# Designing an antibody Fv against a MoaD/ThiS family protein

This site on a MoaD/ThiS family protein from Actinomycetes poses a mixed chemical problem. Positively charged arginines lie among hydrophobic side chains, beside a C-terminal tail whose small residues offer mostly backbone. A binder has to cover the nonpolar surface while compensating the polar groups for the water it displaces.

Target sequence: MPAVTVLIPTLLRPYLDGRSEIGVDLPARGDLSSVLDTLCEGRPLLEQRIRAETGALRRYVNIFVDGEDVRRLGGLDTEVLPGATVMIIQSVAGG

Starting Fv: VH: EVQLVQSGAEVKKPGESLKISCKGSGYTLDNSAMGWVRQMPGKGLEWMGIILILVSSTRYSPSFQGQVTISADKSITTAYLQWSSLKASDTAMYYCARILITLESPWADLWGQGTLVTVSS VL: DIVMTQTPLSSPVTLGQPASISCRSSQSLLDSEGKQELSWLQQRPGQPPRLLIYEASNRFSGVPDRFSGSGAGTDFTLKISRVEAEDVGVYYCMQTDELPFTFGGGTKVEIK

Predicted starting complex, target first:
Amino acid sequence: MPAVTVLIPTLLRPYLDGRSEIGVDLPARGDLSSVLDTLCEGRPLLEQRIRAETGALRRYVNIFVDGEDVRRLGGLDTEVLPGATVMIIQSVAGG
Amino acid sequence: EVQLVQSGAEVKKPGESLKISCKGSGYTLDNSAMGWVRQMPGKGLEWMGIILILVSSTRYSPSFQGQVTISADKSITTAYLQWSSLKASDTAMYYCARILITLESPWADLWGQGTLVTVSS
Amino acid sequence: DIVMTQTPLSSPVTLGQPASISCRSSQSLLDSEGKQELSWLQQRPGQPPRLLIYEASNRFSGVPDRFSGSGAGTDFTLKISRVEAEDVGVYYCMQTDELPFTFGGGTKVEIK
Repeated sequence: MPAVTVLIPTLLRPYLDGRSEIGVDLPARGDLSSVLDTLCEGRPLLEQRIRAETGALRRYVNIFVDGEDVRRLGGLDTEVLPGATVMIIQSVAGG
Repeated sequence: EVQLVQSGAEVKKPGESLKISCKGSGYTLDNSAMGWVRQMPGKGLEWMGIILILVSSTRYSPSFQGQVTISADKSITTAYLQWSSLKASDTAMYYCARILITLESPWADLWGQGTLVTVSS
Repeated sequence: DIVMTQTPLSSPVTLGQPASISCRSSQSLLDSEGKQELSWLQQRPGQPPRLLIYEASNRFSGVPDRFSGSGAGTDFTLKISRVEAEDVGVYYCMQTDELPFTFGGGTKVEIK
């Protein structure tokens, strides 16, 4: 079962024991929301840094699935396949 | 120490091409963007555009869209500003600036020393 | 684009006296996180800009406490309580609420 690799930006690493990347196990198909739910499970401070209470991505959180900016795709509904790479970046500019 | 080092001053003629650089050192790319700012002689500051170096994602200010090219080489933490055909009106000081994402807001906290570009016949 | 209007254009002051610089935006700079996305920059003669104030009122690291920022929404003020010779230069407000970021026209502070 190939994991999804999530690349963690510098400012979020303290919430993940300093890790710069982490594997997330998913069913054969899933979406970005599911990847983030799993990543943030048991980590409410990490959740706060990634998504607002409404569930939407924070303004300065940019996420790329296999190199493509999810805001140009389906946002949180973007499909994430097993073995994909999810890159989280904090910046004012998205793709 | 964290700094931005820009390429040296340029004297060019109208119609020539030019590529200037801004090299960052001592900081990470995953929480910042790099921007270019123009200051025409005796005038104020204006943002030209910004780039996420890590993914080469660029956003231009509307008046500069199609007028310049902003690019990056992430392997050396460098952003570029490029003209295919300079005009006399491109004579200005060009600054690069880091836009750092803090936990709360963006900061333009680090500035290069500037690159003076002079375009004259 | 958000238009930033800065007054005065020039502020000659006697050493040790206060200076006050005004900045008005064409729309509110209150972001969705509740922050006032207004910065103040200083550009000394012959130097690049440097950050003085972020989020309307917070002094950046290393900035003397004679600099203070205030305001909210569309109206902001930078004050220098006692102008020193090293404060000569041009001061810019800059909004960071939406891209493209935009600057005010600048205010030149000079000793009279």

HC and LC denote the binder's heavy and light chains, and numbering runs sequentially along each chain rather than by an antibody scheme. All structures here are predictions, and every outcome comes from scoring their interfaces, not from measurement. Each variant is made from the best design so far, called the reference, and compared with it.

1. How does HC N31T, in CDR-H1, fare? It ranks far worse than the reference. HC Asn31 rests against target Leu11, whereas with threonine the complex cannot be modelled reliably. Threonine is also small and polar, but it lacks the amide and branches next to the backbone, so polarity alone seems insufficient here.

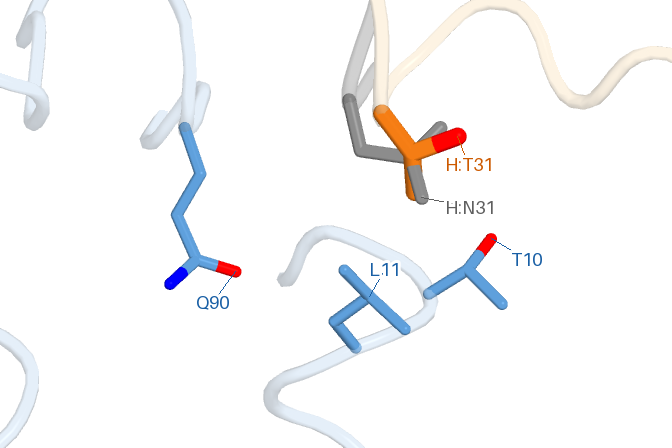
HC N31T near target Thr10, Leu11 and Gln90, with the old side chain in gray, the new one in orange and target residues in blue. Only one of the repeated predictions is pictured each time, with dashes for its possible hydrogen bonds; the text counts only contacts that most of the models share.

2. What does HC V55I do in CDR-H2? The variant scores far below the reference. HC Val55 lies against target Phe64 and Ile89, a hydrophobic patch on the strands. Isoleucine keeps that chemistry and adds just one carbon, yet its binding mode is uncertain, which suggests little room to spare. Valine stays.

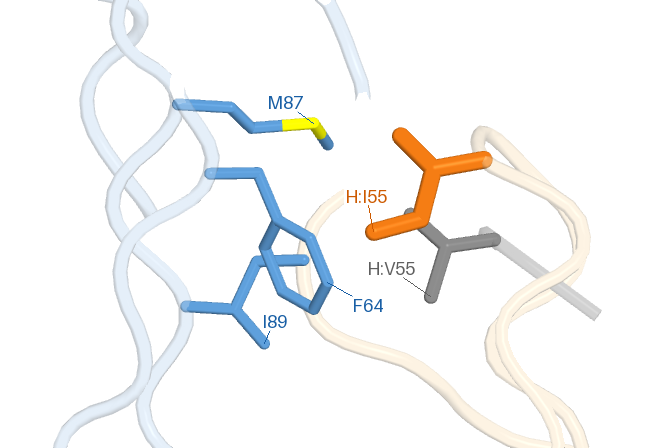
HC V55I beside target Phe64, Met87 and Ile89.

3. Where does HC N31Y, an aromatic substitution in CDR-H1, rank? It ranks far worse and is dropped. A ring could in principle cover more of target Leu11 than asparagine does, but no dependable arrangement of the complex emerges. As with threonine, the loss of the compact amide may be the trouble.

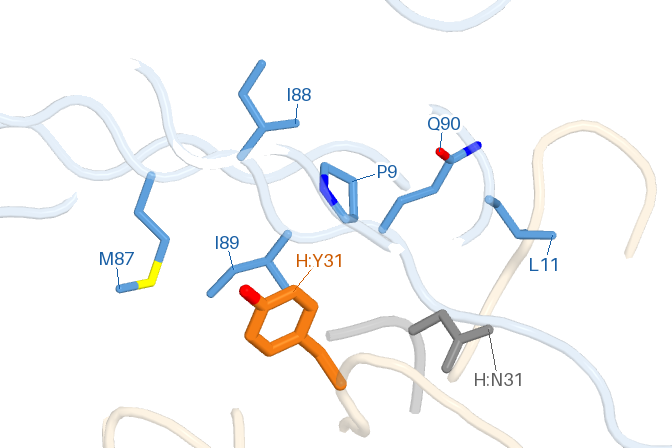
HC N31Y with target Pro9, Leu11, Ile89 and Gln90.

4. What follows from HC D30Q in CDR-H1? This variant scores far below the reference. HC Asp30 sits against target Pro9 and Thr10, hydrogen-bonds to the side chain and backbone of that threonine, and forms a salt bridge with target Arg13. Its backbone also pairs with that of target Gln90. Glutamine gives no trustworthy pose, probably because a longer, neutral side chain cannot sustain this network.

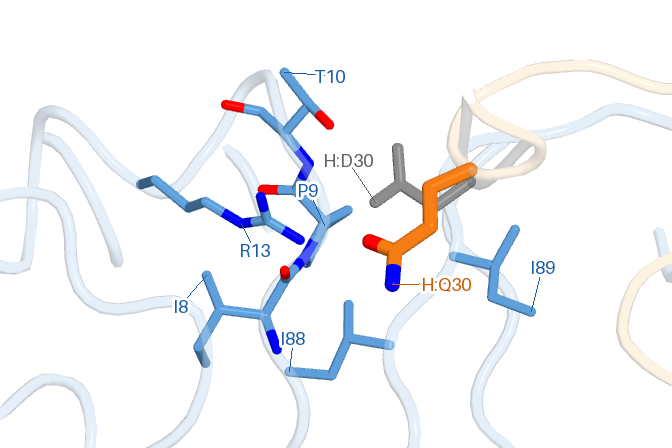
HC D30Q near target Pro9, Thr10 and Arg13.

5. How does HC N31Y do when joined by HC L54F in CDR-H2? The pair ranks far worse. In the reference, HC Asn31 meets target Leu11, and HC Leu54 covers target Met87 and Ile89; the variant cannot be placed with confidence. Since N31Y alone already causes a large drop, the effect of phenylalanine remains unknown.

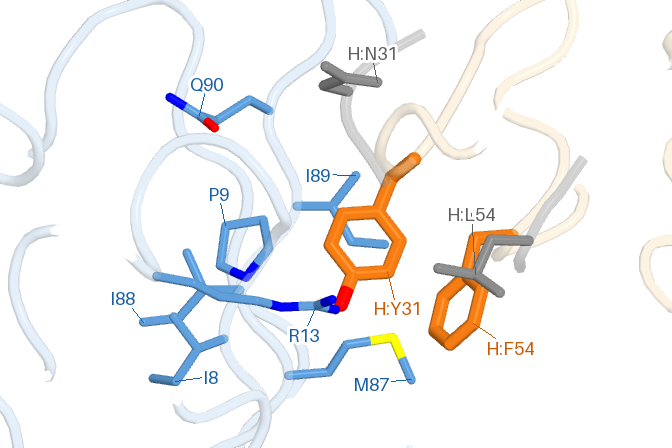
HC N31Y and HC L54F laid onto the reference pose, with target Pro9, Met87, Ile89 and Gln90.

6. What happens with HC D30E, which keeps the negative charge? It scores far below the reference. Aspartate engages both target Thr10 and Arg13, while glutamate leaves the docking unresolved. Charge is evidently not enough, and the extra methylene probably carries the carboxylate out of position for its hydrogen bonds.

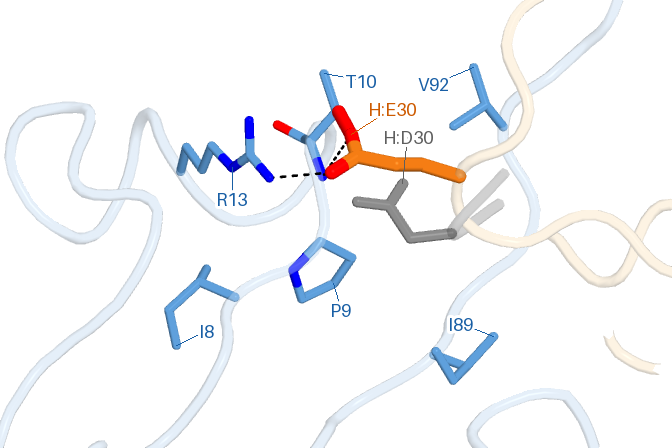
HC D30E among target Pro9, Thr10 and Arg13.

7. How does HC L52F, in CDR-H2, compare? It ranks far worse, so the reference stands. HC Leu52 touches target Ser91 at the start of the tail, and no reliable complex is predicted with phenylalanine. A rigid, nonpolar ring may be too bulky beside this small polar residue.

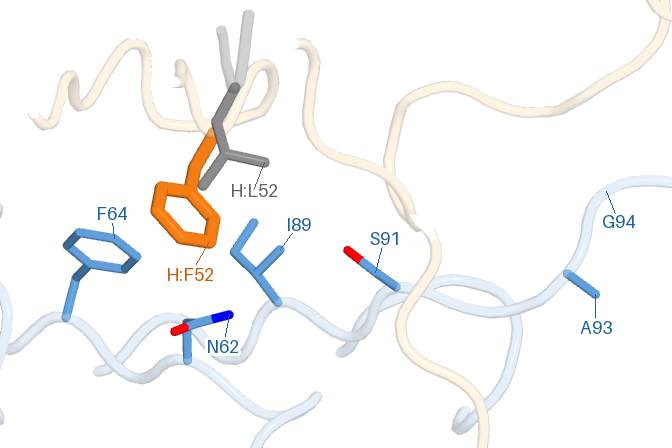
HC L52F with target Phe64, Ile89, Ser91 and Ala93.

8. What comes of combining HC T28N in CDR-H1 with LC D97E in CDR-L3? Together they score far below the reference. HC Thr28 only grazes target Thr10, while LC Asp97 holds target Arg59 through a salt bridge and a backbone hydrogen bond. The variant's contacts are too uncertain to read. Lengthening the acid could disturb the arginine pairing, but either mutation may be responsible.

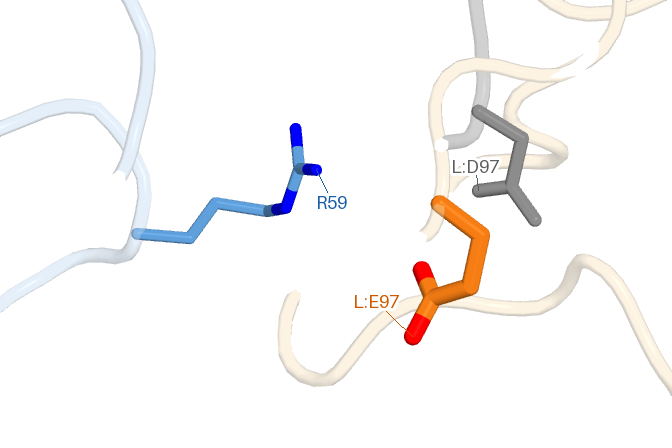
LC D97E next to target Arg59.

9. What is the effect of HC N31L? The variant ranks far worse. Leucine is close to asparagine in shape and looks a natural partner for target Leu11, yet the original contact gives way to an ill-defined complex. Taken with threonine and tyrosine, this points to a need for the amide itself, perhaps to shape the loop, though the contacts do not show why.

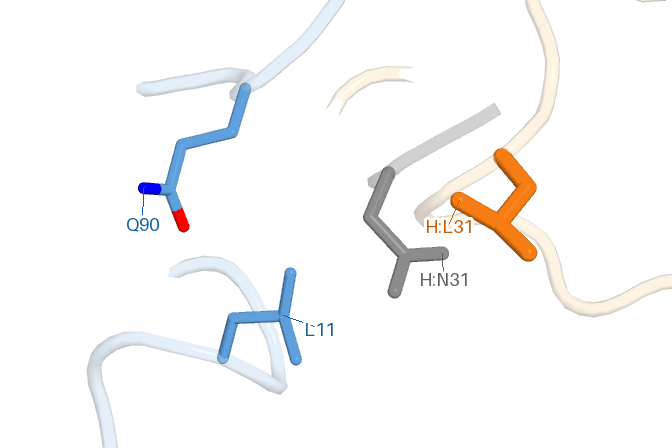
HC N31L beside target Leu11 and Gln90.

10. How does HC L52Q fare in CDR-H2? It ranks better and becomes the reference. Where leucine met only target Ser91, HC Gln52 lies against target Ile89, Ser91 and Ala93, although HC Leu54 loses its contact with target Ile89. A flexible side chain with a polar tip plausibly suits the tail's exposed backbone better than leucine or phenylalanine does.

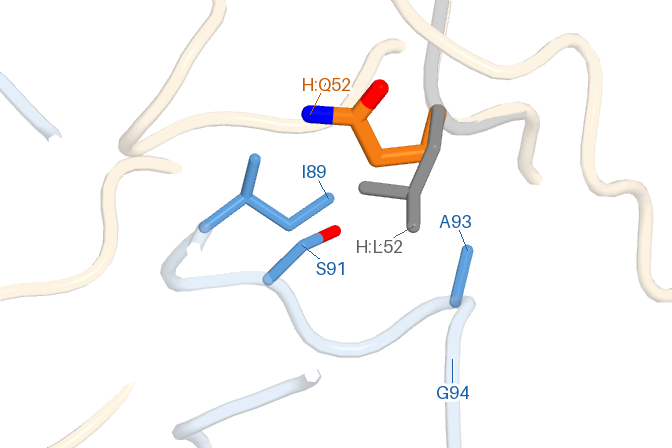
HC L52Q with target Ile89, Ser91, Ala93 and Gly94.

11. What does LC E98D change in CDR-L3? It scores about level with the reference and is not kept. Glutamate and aspartate both merely brush target Arg59. With the charge preserved and the contact so marginal, side-chain length appears to matter little.

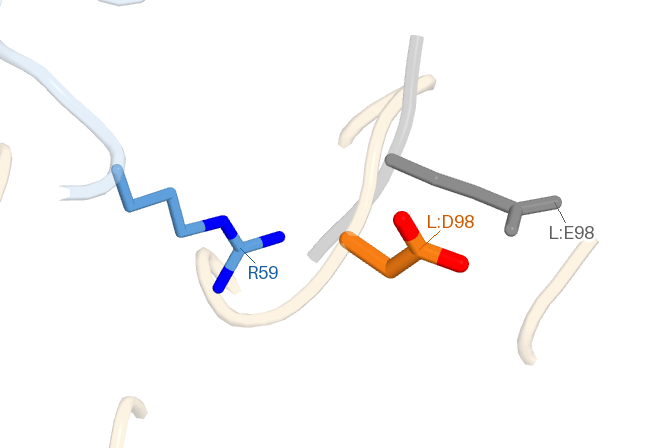
LC E98D near target Arg59.

12. Where do HC D30W and HC V55Y rank together? They rank far worse than the reference. Tryptophan removes the carboxylate that engages target Thr10 and Arg13, and tyrosine replaces the compact valine against target Phe64. No convincing pose results. Both positions have already rejected subtler mutations, so either could account for the drop.

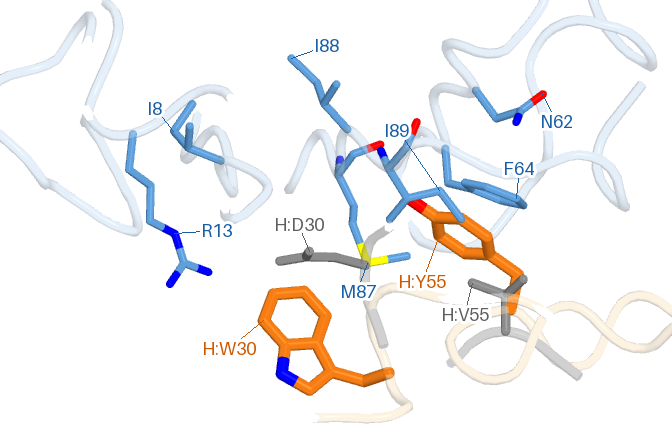
HC D30W and HC V55Y overlaid on the reference pose, with target Arg13, Phe64, Met87 and Ile89.

13. What happens when HC R59Q removes a positive charge from CDR-H2? The ranking hardly moves, and arginine stays. HC Arg59 skims target Gly94 and Gly95; glutamine skims these and target Ala93. Elsewhere, HC Leu103 gains contact with target Leu11 and HC Glu104 forms a salt bridge with target Arg49. Against that, HC Ser32 loses its backbone hydrogen bond to target Gln90, and HC Ile99 leaves target Val92. The gains and losses may simply cancel.

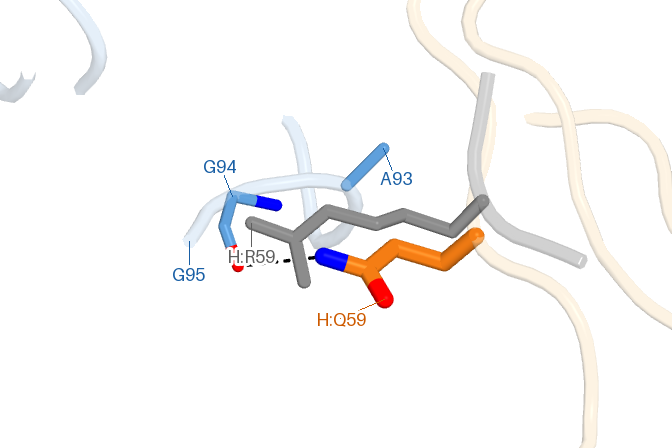
HC R59Q alongside target Ala93, Gly94 and Gly95.

14. How does HC D30L score? It falls far below the reference, with no dependable placement on the target. Leucine branches much as aspartate does, but its side chain can neither hydrogen-bond to target Thr10 nor pair with target Arg13. Together with the glutamate result, this suggests that the position needs both short reach and a carboxylate.

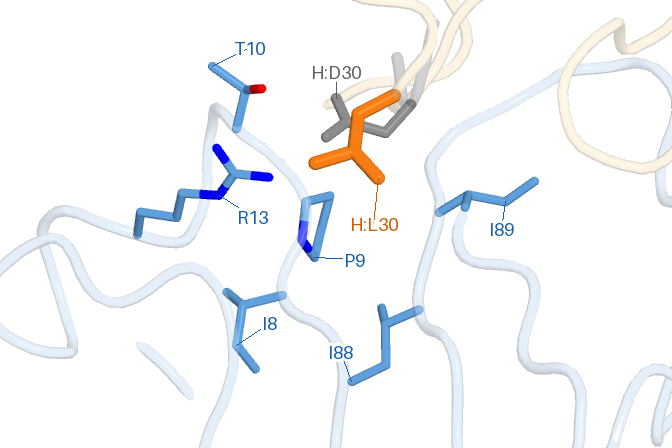
HC D30L laid onto the reference pose, near target Pro9, Thr10 and Arg13.

15. What results from HC E104D in CDR-H3 with LC N58T in CDR-L2? The variant scores above the reference, and both mutations carry forward. HC Glu104 has no consistent target contact, whereas HC Asp104 forms a salt bridge with target Arg58. HC Thr28 also settles against target Thr10. LC position 58 makes no steady contact before or after. The shorter acid is the more visible explanation, but neither mutation is tested alone.

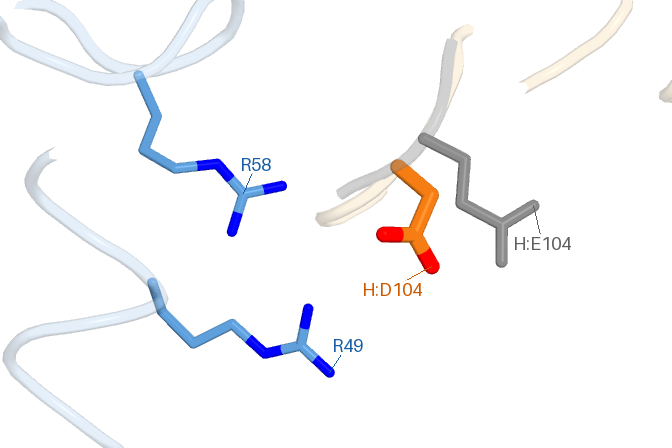
HC E104D with target Arg49 and Arg58.

16. How do HC V55W in CDR-H2 and HC T102Y in CDR-H3 fare together? They rank far worse and are discarded. In the reference, HC Val55 fits against target Phe64 and Ile89, and HC Thr102 makes a backbone hydrogen bond to target Gln90. With the two rings, the binding mode becomes uncertain. Crowding at HC position 55 would agree with the isoleucine result, though the tyrosine may contribute too.

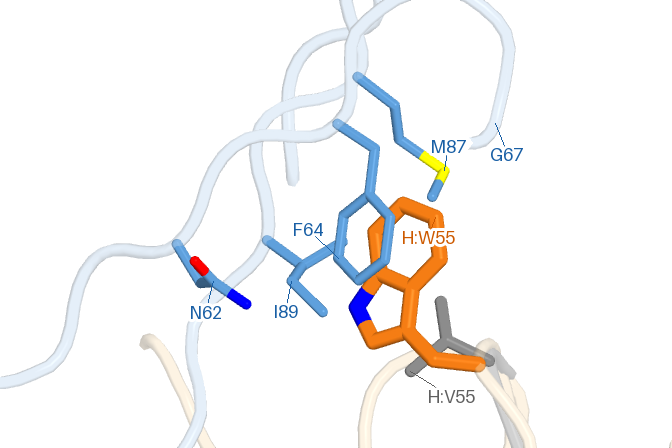
HC V55W superimposed on the reference pose, with target Asn62, Phe64, Met87 and Ile89.

17. What does HC P106T do in CDR-H3? It ranks better, making this variant the reference. Proline contacts target Tyr60 and Val92, and threonine keeps only the tyrosine. LC Asp31 regains a salt bridge with target Arg59 that the starting design had, and LC Glu33 comes against target Tyr60, while HC Asp104 loses its salt bridge with target Arg58. Releasing proline's backbone constraint may let the loops settle so that CDR-L1 fits more closely.

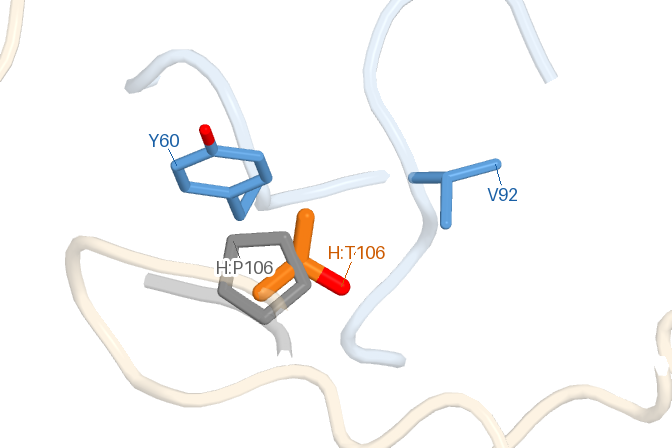
HC P106T beside target Tyr60 and Val92.

18. How does the CDR-H1 pair HC D30Y and HC N31I compare? It scores far below the reference and is not adopted. HC Asp30 holds its network around target Thr10 and Arg13, and HC Asn31 now touches target Leu11 and Gln90. Replacing both leaves no reliable model of the complex. Their effects cannot be separated, but the result agrees with every other mutation at these positions.

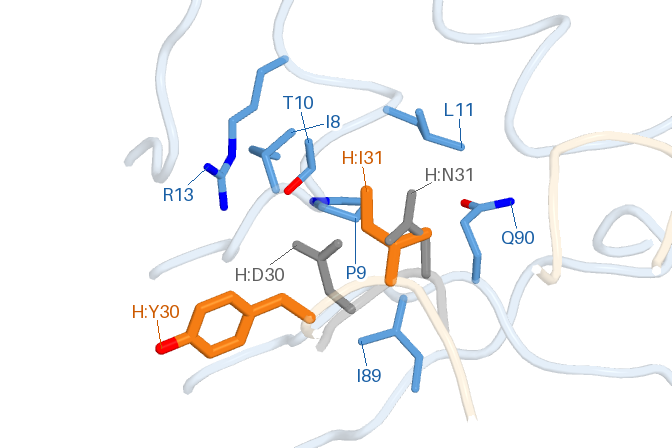
HC D30Y and HC N31I laid onto the reference pose, with target Thr10, Leu11, Arg13 and Gln90.

The best design overall is variant 17, carrying HC L52Q, HC E104D, HC P106T and LC N58T. It ranks far better than the starting design, and its interface is predicted with confidence.

Final Fv: VH: EVQLVQSGAEVKKPGESLKISCKGSGYTLDNSAMGWVRQMPGKGLEWMGIIQILVSSTRYSPSFQGQVTISADKSITTAYLQWSSLKASDTAMYYCARILITLDSTWADLWGQGTLVTVSS VL: DIVMTQTPLSSPVTLGQPASISCRSSQSLLDSEGKQELSWLQQRPGQPPRLLIYEASTRFSGVPDRFSGSGAGTDFTLKISRVEAEDVGVYYCMQTDELPFTFGGGTKVEIK

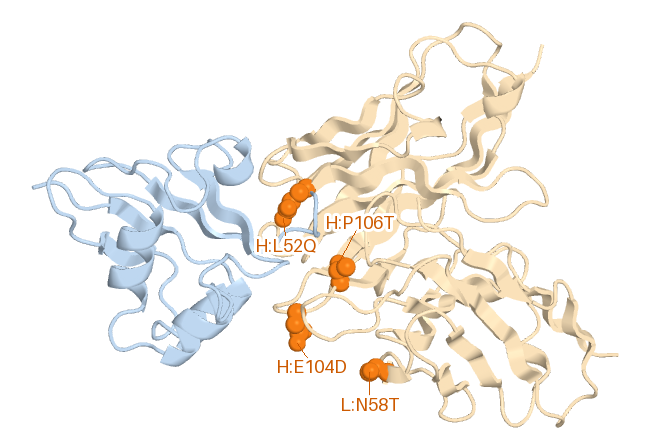
The whole final complex, with the target in pale blue, the binder in pale orange and the side chains that differ from the start as orange spheres.

What does this target want from a binder? Around target Thr10, Leu11 and Arg13, the predictions favor short, precisely placed polar side chains: aspartate at HC 30 and asparagine at HC 31. Over target Phe64 and Ile89 they favor the small hydrophobic HC Val55.

Along the tail, the favored design offers hydrogen-bond partners. HC Gln52 bonds to target Ser91 and the backbone of target Gln90, while HC Ser57 and Arg59 reach the backbone of the target's terminal glycines. HC Ile50, HC Ile101 and LC Phe101 give target Val92 a nonpolar setting.

At the target's Arg58, Arg59 and Tyr60 loop, the modelled interface relies on the acidic LC Asp31, Glu33, Glu37 and Asp97, with threonine preferred to proline at HC 106. HC Asp104 and LC Thr58 are supported only as a pair, and neither keeps a steady contact in the final model.

The predictions argue against replacing HC Asp30 or Asn31, enlarging HC Val55, or putting phenylalanine at HC 52. Every variant that adds an aromatic ring ranks far worse, and at HC 30 and 55 so does a single extra carbon.